# What a nanobody needs to hold a DUF2470 domain: a worked study

The target is a DUF2470 domain-containing protein from Cyanophyceae.

Target sequence: MSEPITTTISDRICKHMNEDHSEAIVLYAKVFGNTPEAETAQMINIDPEGMNLSVQIKGETIPIRVTFDHPLKDAEDAHHTLIDMVKQARKS

Starting nanobody, numbered sequentially along the chain: QVQLVESGGGLVQAGGSLRLSCAASGSLRGVDSEGWYRQAPGKQRELVAAILWFDLIKYADSVKGRFTLSRDNAKNTVYLQMNSLKPEDTAVYYCNVEGPYTYWGQGTQVTVSS

The predicted pose of the binder on its target:
Amino acid sequence: MSEPITTTISDRICKHMNEDHSEAIVLYAKVFGNTPEAETAQMINIDPEGMNLSVQIKGETIPIRVTFDHPLKDAEDAHHTLIDMVKQARKS
Amino acid sequence: QVQLVESGGGLVQAGGSLRLSCAASGSLRGVDSEGWYRQAPGKQRELVAAILWFDLIKYADSVKGRFTLSRDNAKNTVYLQMNSLKPEDTAVYYCNVEGPYTYWGQGTQVTVSS
Repeated sequence: MSEPITTTISDRICKHMNEDHSEAIVLYAKVFGNTPEAETAQMINIDPEGMNLSVQIKGETIPIRVTFDHPLKDAEDAHHTLIDMVKQARKS
Repeated sequence: QVQLVESGGGLVQAGGSLRLSCAASGSLRGVDSEGWYRQAPGKQRELVAAILWFDLIKYADSVKGRFTLSRDNAKNTVYLQMNSLKPEDTAVYYCNVEGPYTYWGQGTQVTVSS
């Protein structure tokens, strides 16, 4: 059974995304965070309603909140949702 | 291109064990999932086990507790340890990688005799 989005699960998701999918995080900021100038970004935490990003623009770091179009049920839902979002962002 | 090379299938008695291997040639960066599907004669191909993002592993209900999926990052290889095998586990097992493209192995036969 997949786990709800607790602090521990959030840390695990963020670690994976920051280590293996850093380019996707930039796209989330650009497209869903309405921050087209984003150069780099890190996922700080994730909860059922959205994710908090740390975004770098010309040497400055700003916090960006991206909300999901549905409350995430668990980590498996986060997997599918984050994949769908990056695919949508790449089509734009 | 990614090529998937499967090994480890064969004939085994019920209650026995087999370990399937799927070695990938090429980069697996950006993949969505890695795992195994199976197809018995006259049935549709079904998920057995997959490694998702965040190191999540999903198992079909019929194999939970008996099968274990694991990954050796250094060898770029995914293993399916199949314990307590039953005749209904008899099928062709296919390695699968999903990402920007979908890749399948050619399949390996697993036959579990009574």

Both the complexes and the binding outcomes described here come from computer modelling; none has been measured in a laboratory.

## 1. G30N, W53M and L56I

What happens if the starting nanobody takes G30N in CDR1 together with W53M and L56I in CDR2?

The triple substitution is predicted to improve binding plainly, and it becomes the running best. Binder Gly30 only grazes target His21, whereas Asn30 hydrogen-bonds through its side chain to the backbone of target Asp20. Trp53 lies across target His16, Met17, His21, His79, Leu82 and Ile83. Met53 covers fewer of these, keeping His16, His21, His79 and Ile83, along with its backbone hydrogen bond to His79. Ile56 rests on target Ala75 and Glu76 just as Leu56 does. The smaller Met53 footprint shows that more contact is not automatically better, but with three changes made at once, none can be given the credit.

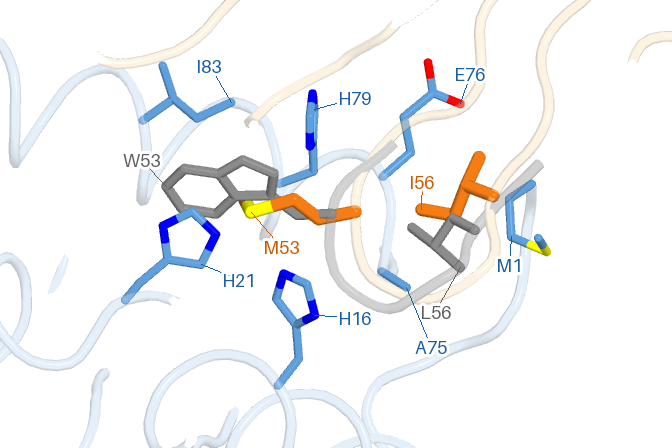
Close-up of W53M and L56I, with the old side chains in gray, the new ones in orange and target residues Met1, His16, His21, Ala75, Glu76, His79 and Ile83 in blue. Throughout, dashed lines are the polar contacts of just the one model drawn; the description keeps to bonds found in a majority of the models.

## 2. N30M, D55S and P100I

Can the running best accept N30M in CDR1, D55S in CDR2 and P100I in CDR3 together?

This combination is predicted to destabilize the complex severely, so the running best is unchanged. Before the change, binder Asn30 holds the backbone of target Asp20, Asp55 sits near target Arg12, and Pro100 lies close to target Arg90 without gripping it. Afterwards, the model finds no reliable placement for the binder, so there are no new contacts to compare. Methionine cannot replace asparagine's side-chain hydrogen bond, and D55S removes a negative charge near an arginine. Either loss may matter, but the three effects cannot be separated.

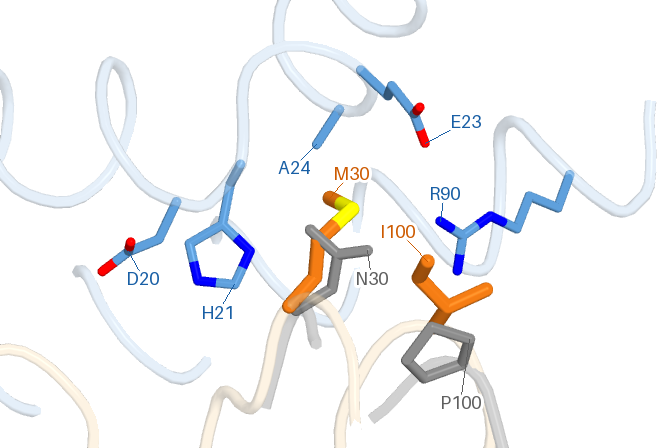
Close-up of N30M and P100I, with target residues Asp20, His21, Glu23, Ala24 and Arg90.

## 3. I56Y

Is there room for a large aromatic ring at CDR2 position 56, through the single substitution I56Y?

I56Y is predicted to be strongly deleterious, and the running best stays in place. Binder Ile56 rests against target Ala75 and Glu76, a modest contact that Leu56 also makes in the starting design. With Tyr56, the modelled complex loses its dependable arrangement. Tyrosine is much bulkier than either leucine or isoleucine, so a likely inference is that this spot suits a mid-sized aliphatic side chain and has trouble with a ring.

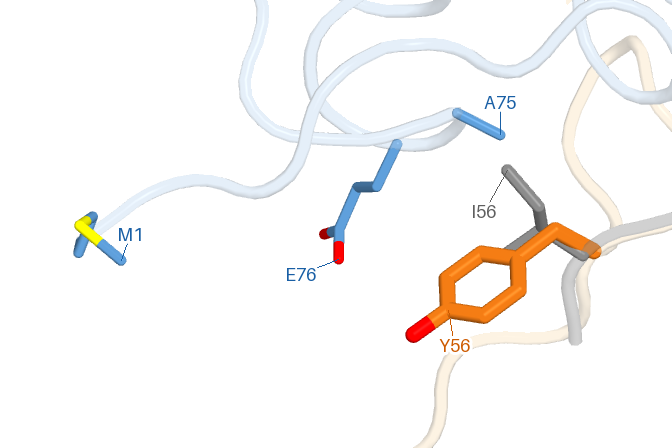
Close-up of I56Y, with target residues Met1, Ala75 and Glu76.

## 4. L52I

Leucine and isoleucine have the same atoms in a different arrangement. Does L52I in CDR2 make any difference?

It makes a large one: the substitution is predicted to impair binding badly, and the running best does not change. Binder Leu52 packs against target Glu76 and His79. Once it becomes Ile52, no trustworthy pose emerges. Greasiness and size barely differ between the two, so the altered branching may be what matters, though the contacts alone do not explain so large an effect.

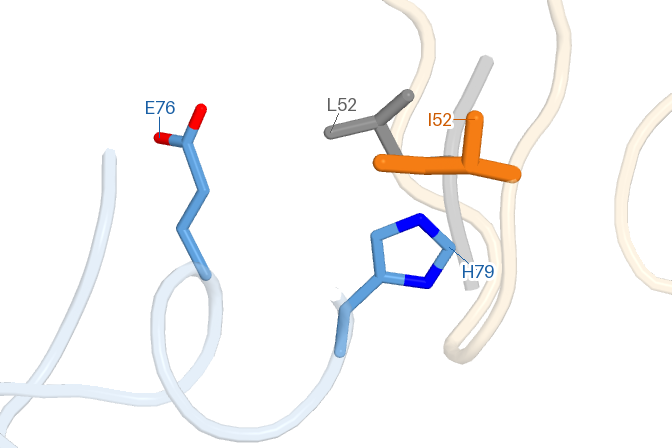
Close-up of L52I, with target residues Glu76 and His79.

## 5. L52S, K58S and P100S

What if three positions turn to serine at once, with L52S and K58S in CDR2 and P100S in CDR3?

The trio is predicted to be neutral, about level with the running best, which is therefore kept. The binder shifts on the target. Leu52 gives up Glu76 and His79, and Ser52 touches target Ile83 instead. Lys58 loses its salt bridge with target Glu76, and Ser58 finds no lasting partner. In return, Ser100 hydrogen-bonds to target Glu23. The side chain of binder Asn30 moves its hydrogen bond from the backbone of target Asp20 to the backbones of Ser22 and Glu23, and also packs on Glu23. Binder Asp32 leaves Ile83, and Met53 leaves His16. The new polar contacts may offset the lost ones, but this says little about any one serine.

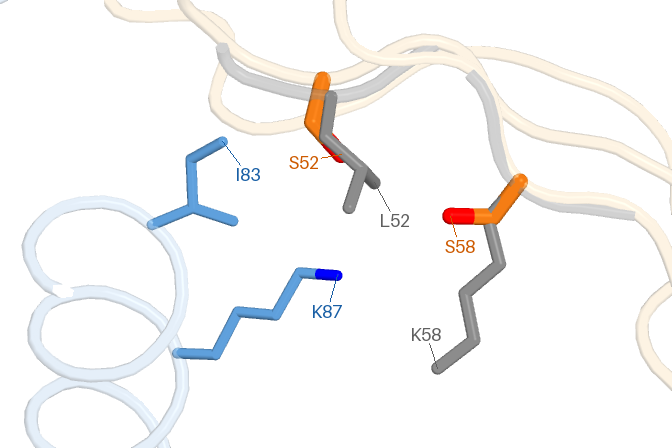
Close-up of L52S and K58S, with the old binder laid onto the new pose and target residues Ile83 and Lys87.

## 6. M53Y

The starting design has an aromatic residue at position 53. Can the running best take one again, as M53Y?

M53Y is predicted to destabilize the complex greatly, leaving the running best as it is. Binder Met53 packs among target His16, His21, His79 and Ile83, while its backbone hydrogen-bonds to His79. No settled pose is found for Tyr53. Since Trp53 is accommodated in the starting design, neither ring nor bulk alone can be blamed. Tyrosine does bring a polar hydroxyl that tryptophan and methionine lack, but the contacts do not show whether that is the cause.

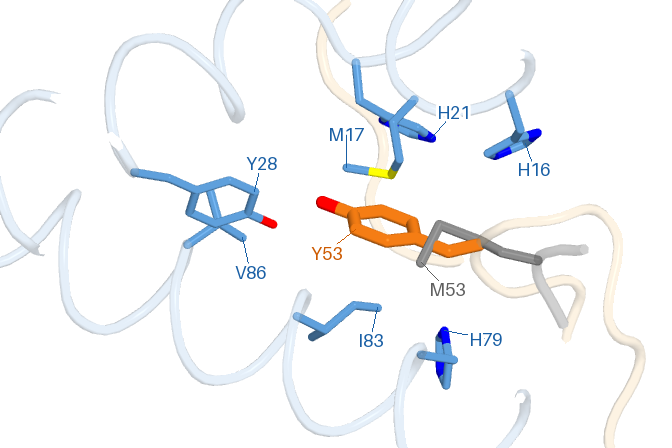
Close-up of M53Y, with target residues His16, Met17, His21, Tyr28, His79, Ile83 and Val86.

## 7. P100R

Position 100, in CDR3, lies near both an acidic and a basic residue of the target. How does P100R fare there?

On its own, P100R is predicted to stabilize the complex plainly, and the design carrying it becomes the running best. Binder Pro100 makes little of its place beside target Arg90. Arg100 reaches target Glu23 and forms a salt bridge, while also packing along Arg90 despite the like charge. The attraction to Glu23 probably outweighs the repulsion from Arg90.

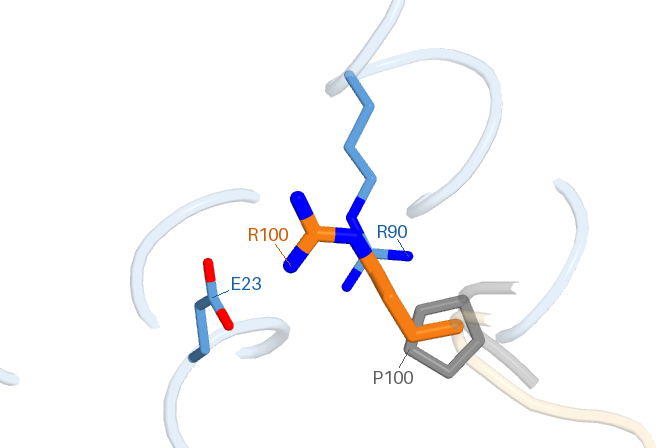
Close-up of P100R, with target residues Glu23 and Arg90.

## 8. D32V and F54I

Could D32V in CDR1 and F54I in CDR2 work together by trading a charge and a ring for two branched aliphatic side chains?

The pair is predicted to be highly deleterious, so the running best carries on. Binder Val32 still touches target Ile83, as Asp32 does. The contrast is at position 54: Phe54 spans target Ile13, His16, Met17, Ala78, His79 and Leu82, while Ile54 meets only Ile9, Arg12 and Ile13, with a backbone hydrogen bond to Arg12. Its neighbour Met53 gains Ile13 but loses Met17, His21 and Ile83. Isoleucine is probably too small to fill phenylalanine's place, although D32V may contribute to the loss.

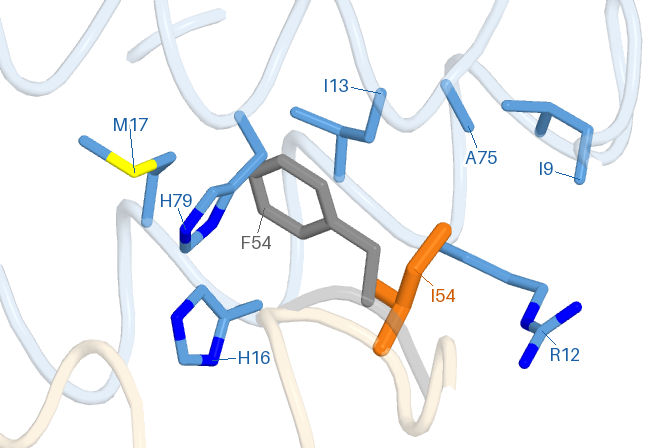
Close-up of F54I, with target residues Ile9, Arg12, Ile13, His16, Met17, Ala75 and His79.

## 9. F54M and K58N

Does a longer, flexible side chain do better at position 54, when F54M is paired with K58N in CDR2?

Binding is again predicted to be impaired severely, and the running best holds. Binder Phe54 packs on target Ile13, His16, Met17, Ala78, His79 and Leu82, while Lys58 packs on target Glu76 and forms a salt bridge with it. The double variant yields no dependable pose. Methionine lacks the aromatic ring, and asparagine lacks the positive charge that pairs with Glu76. Both losses are plausible causes, and the test does not divide them.

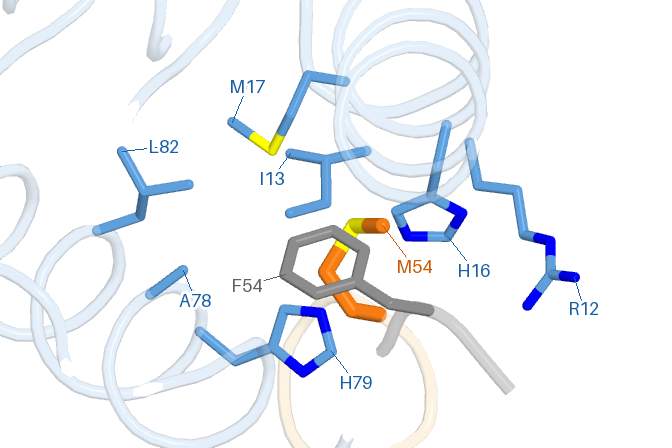
Close-up of F54M, with target residues Arg12, Ile13, His16, Met17, Ala78, His79 and Leu82.

## 10. N30G

Asn30 entered along with two other changes. What does N30G do when it alone restores the original glycine?

N30G is predicted to be plainly beneficial, and this version becomes the running best. The hydrogen bond from the Asn30 side chain to the backbone of target Asp20 disappears, and Gly30 merely sits near Asp20 and His21. Meanwhile, the neighbouring binder residue Arg29 forms a salt bridge with Asp20. That pairing of opposite charges may more than repay the lost hydrogen bond.

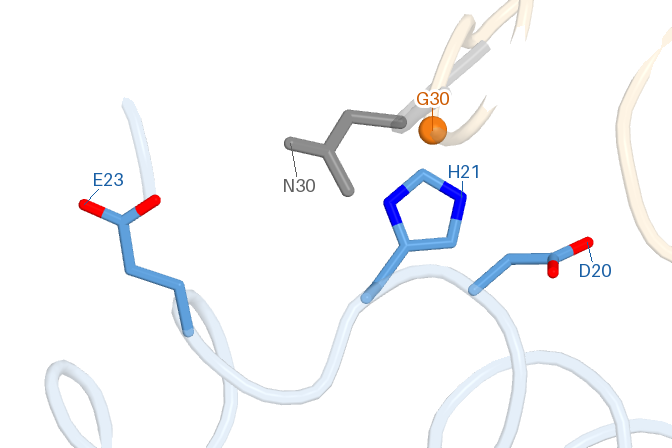
Close-up of N30G, with target residues Asp20, His21 and Glu23.

## 11. L52D

Position 52 has been tried as isoleucine and, in company, as serine. What about an acidic side chain, L52D?

L52D is predicted to impair binding, plainly though not drastically, and the running best is retained. Binder Leu52 packs on target Glu76 and His79; Asp52 touches Ile83 instead, in a shifted pose. Binder Asp32 leaves Ile83 and gains a salt bridge with target Arg90. Met53 loses its packing on His16, and its backbone hydrogen bond moves from His79 to His16. A negative charge is probably a poor exchange for a greasy side chain beside acidic Glu76, and the new salt bridge does not make up for it.

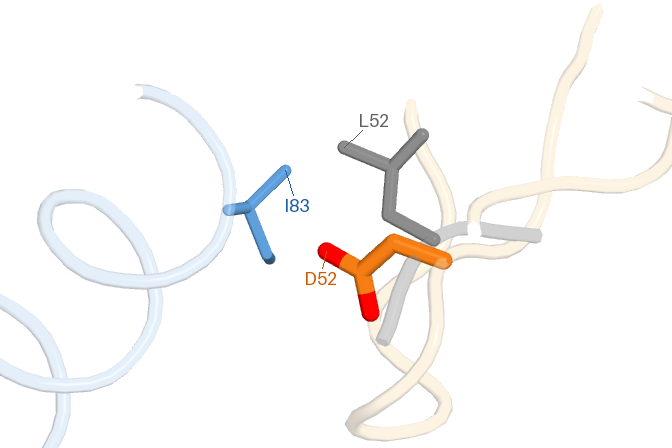
Close-up of L52D, with the old binder laid onto the new pose and target residue Ile83.

## 12. G30A and L52I

With glycine back at position 30, does the running best tolerate G30A combined with L52I?

The two together are predicted to destabilize the complex severely, and the running best remains. Binder Gly30 lies beside target Asp20 and His21 without a firm contact, and Leu52 packs on Glu76 and His79. Neither replacement can be placed with confidence. L52I alone has a similarly harmful prediction in an earlier background, so it may account for this result too. The effect of G30A remains unknown.

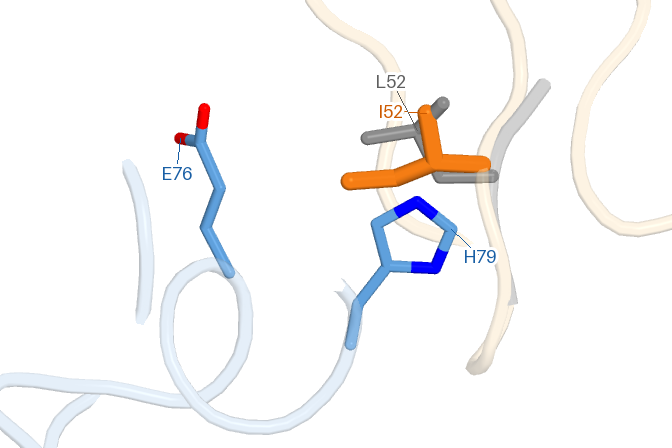
Close-up of L52I, with target residues Glu76 and His79.

## 13. M53S

If tyrosine fails at position 53, might a small polar residue succeed, as in M53S?

M53S is predicted to be strongly deleterious, so the running best is kept. Ser53 retains the packing on target His16 and His79 and the backbone hydrogen bond to His79, and even adds a side-chain hydrogen bond to His79. It loses Met53's contacts with His21 and Ile83. Nearby, binder Phe54 gains a backbone hydrogen bond to Arg12 but drops Met17 and Leu82, and Arg29 loses its salt bridge with Asp20. Serine is probably too short to replace methionine's greasy contact, and one more hydrogen bond does not compensate.

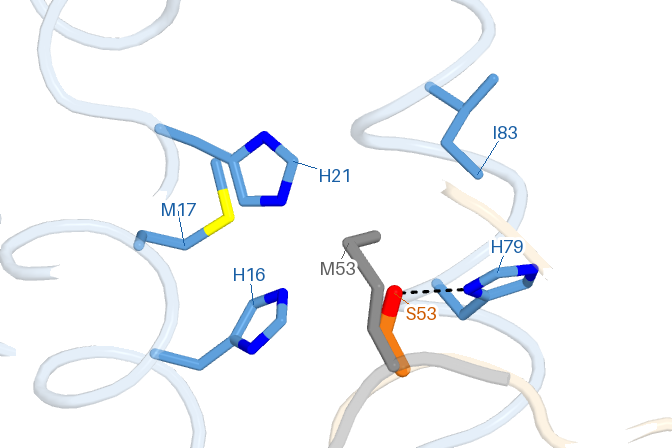
Close-up of M53S, with target residues His16, Met17, His21, His79 and Ile83.

## 14. D32Y and R100W

Can two aromatic residues, D32Y in CDR1 and R100W in CDR3, replace two charged ones?

The pair is predicted to improve binding plainly and becomes the running best. Binder Asp32 touches only target Ile83, whereas Tyr32 packs on Met17, His21, Leu82, Ile83 and Val86 and hydrogen-bonds to Tyr28. Arg100 gives up its salt bridge with Glu23, but Trp100 covers Glu23, Ala24, Leu27, Val86 and Arg90, with a backbone hydrogen bond to Arg90. CDR3 gains further contacts: Glu98 forms a salt bridge with Lys87, Tyr101 packs on Arg90, and Thr102 hydrogen-bonds to Lys87. The costs are Arg29's salt bridge with Asp20, Met53's contact with Ile83 and Phe54's with Leu82. Broad aromatic packing probably outweighs these losses, but the two substitutions share the credit.

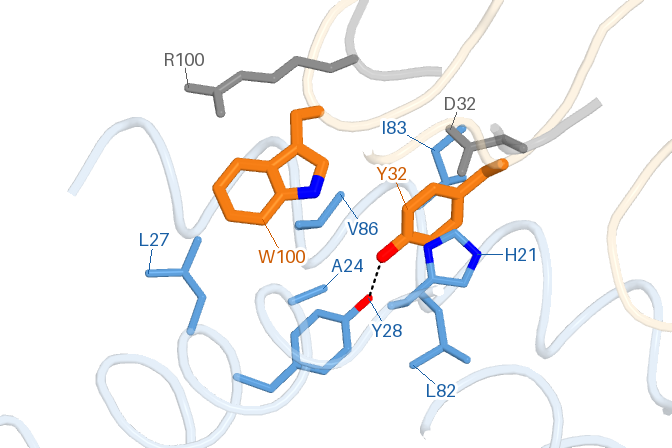
Close-up of D32Y and R100W, with target residues His21, Ala24, Leu27, Tyr28, Leu82, Ile83 and Val86.

## 15. G99R

Next to Trp100 sits a glycine. What does G99R do?

G99R is predicted to be plainly deleterious, and the running best stands. Binder Gly99 lies near target Ile83, Val86 and Lys87 without gripping any of them, and Arg99 comes only loosely near Lys87. The visible damage is at binder Tyr32, which loses its packing on Met17 and Leu82 and its hydrogen bond to Tyr28. The added bulk, and a positive charge near Lys87, may both be unwelcome.

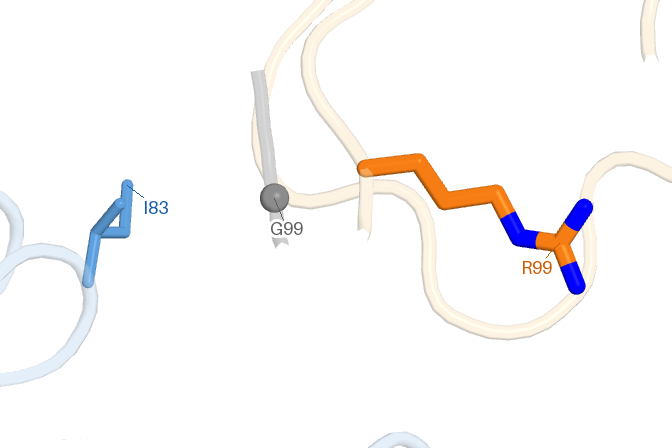
Close-up of G99R, with target residue Ile83.

## 16. Y32D and Y101K

How much rests on the tyrosines, if Y32D in CDR1 and Y101K in CDR3 remove two at once?

A great deal, it seems: the double substitution is predicted to destabilize the complex severely, and the running best is unchanged. Asp32 keeps only Ile83 from Tyr32's broad set of target contacts and loses the hydrogen bond to Tyr28. Lys101 no longer holds Arg90, on which Tyr101 packs. Binder Met53 regains Ile83, but Glu98 loses its salt bridge with Lys87, and Trp100 pulls away from Ala24 and Leu27. Losing two aromatic side chains probably explains much of the harm, though not how it divides between them.

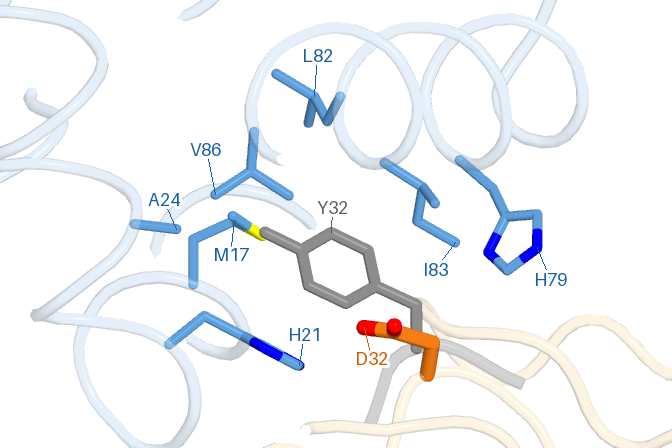
Close-up of Y32D, with target residues Met17, His21, Ala24, His79, Leu82, Ile83 and Val86.

## 17. E98W and G99V

Would more greasy surface in CDR3 help, through E98W and G99V?

The pair is predicted to impair binding severely, and the running best is not replaced. Binder Glu98 packs on target Ile83 and forms a salt bridge with Lys87; Trp98 packs on both residues but cannot form that charge pair. Val99 makes no lasting contact. Binder Val31 gains a backbone hydrogen bond to His21 and Met53 regains Ile83, yet Tyr32 again loses Met17, Leu82 and its hydrogen bond to Tyr28. The lost charge pair and the added bulk at position 99 are both possible causes.

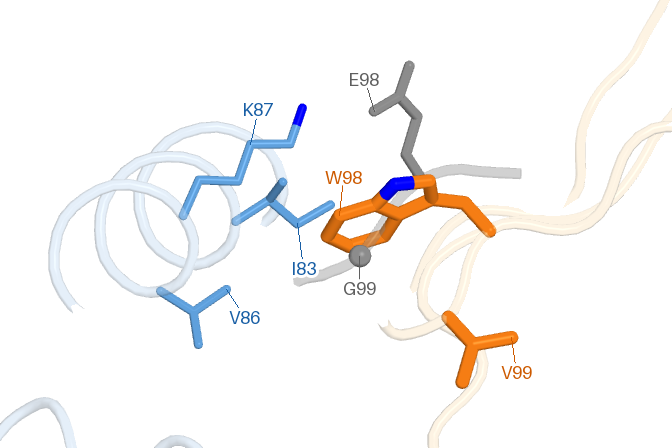
Close-up of E98W and G99V, with target residues Ile83, Val86 and Lys87.

## The overall best, and what this target wants

The overall best is the design from section 14. It differs from the starting nanobody by D32Y, W53M, L56I and P100W, and is predicted to bind far better.

Final nanobody sequence: QVQLVESGGGLVQAGGSLRLSCAASGSLRGVYSEGWYRQAPGKQRELVAAILMFDIIKYADSVKGRFTLSRDNAKNTVYLQMNSLKPEDTAVYYCNVEGWYTYWGQGTQVTVSS

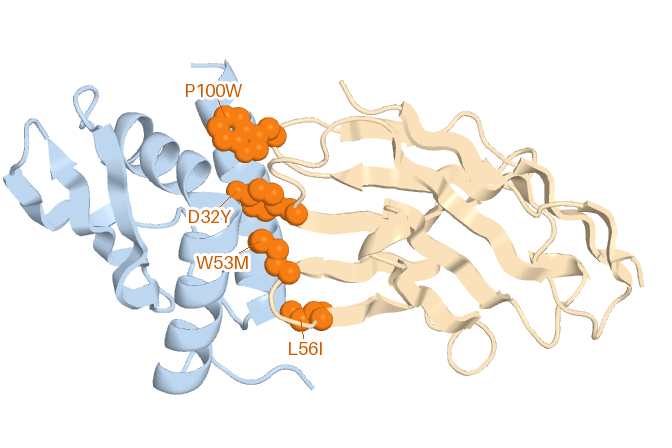
The whole final complex, with the target in pale blue, the binder in pale orange and the side chains that differ from the start shown as orange spheres.

The predictions favor a binder that covers the target's helical surface with greasy and aromatic side chains and places charges only where they find partners. At the centre, Met53 suits the neighbourhood of His16, Met17, His21 and His79 better than tyrosine or serine. Phe54 beside it spans Ile13 to His79; isoleucine and methionine both fare badly there, though each was tested with a second change.

Tyr32 and Trp100 extend the contact across Leu82, Ile83, Val86 and Arg90. They arrived together, so their separate worth is unknown. Arginine at 100 also helps when tested alone, through Glu23, so that position can be served by charge or by an aromatic ring.

At the Glu76 edge, the predictions favor leucine at 52, with isoleucine and aspartate best avoided, and a mid-sized aliphatic residue at 56 rather than tyrosine. Lys58 offers a fitting charge for Glu76, but the neutral triple-serine design shows that its loss can be offset. Glu98 likewise matches Lys87, although its value has not been isolated.

Glycine is favored at 30 over asparagine in the one direct comparison, and at 99 over arginine; valine at 99 also fared badly, but only alongside E98W. The broader lesson is to avoid judging a substitution by its own contacts alone: a new hydrogen bond or salt bridge can come with a worse prediction when neighbouring residues lose their hold.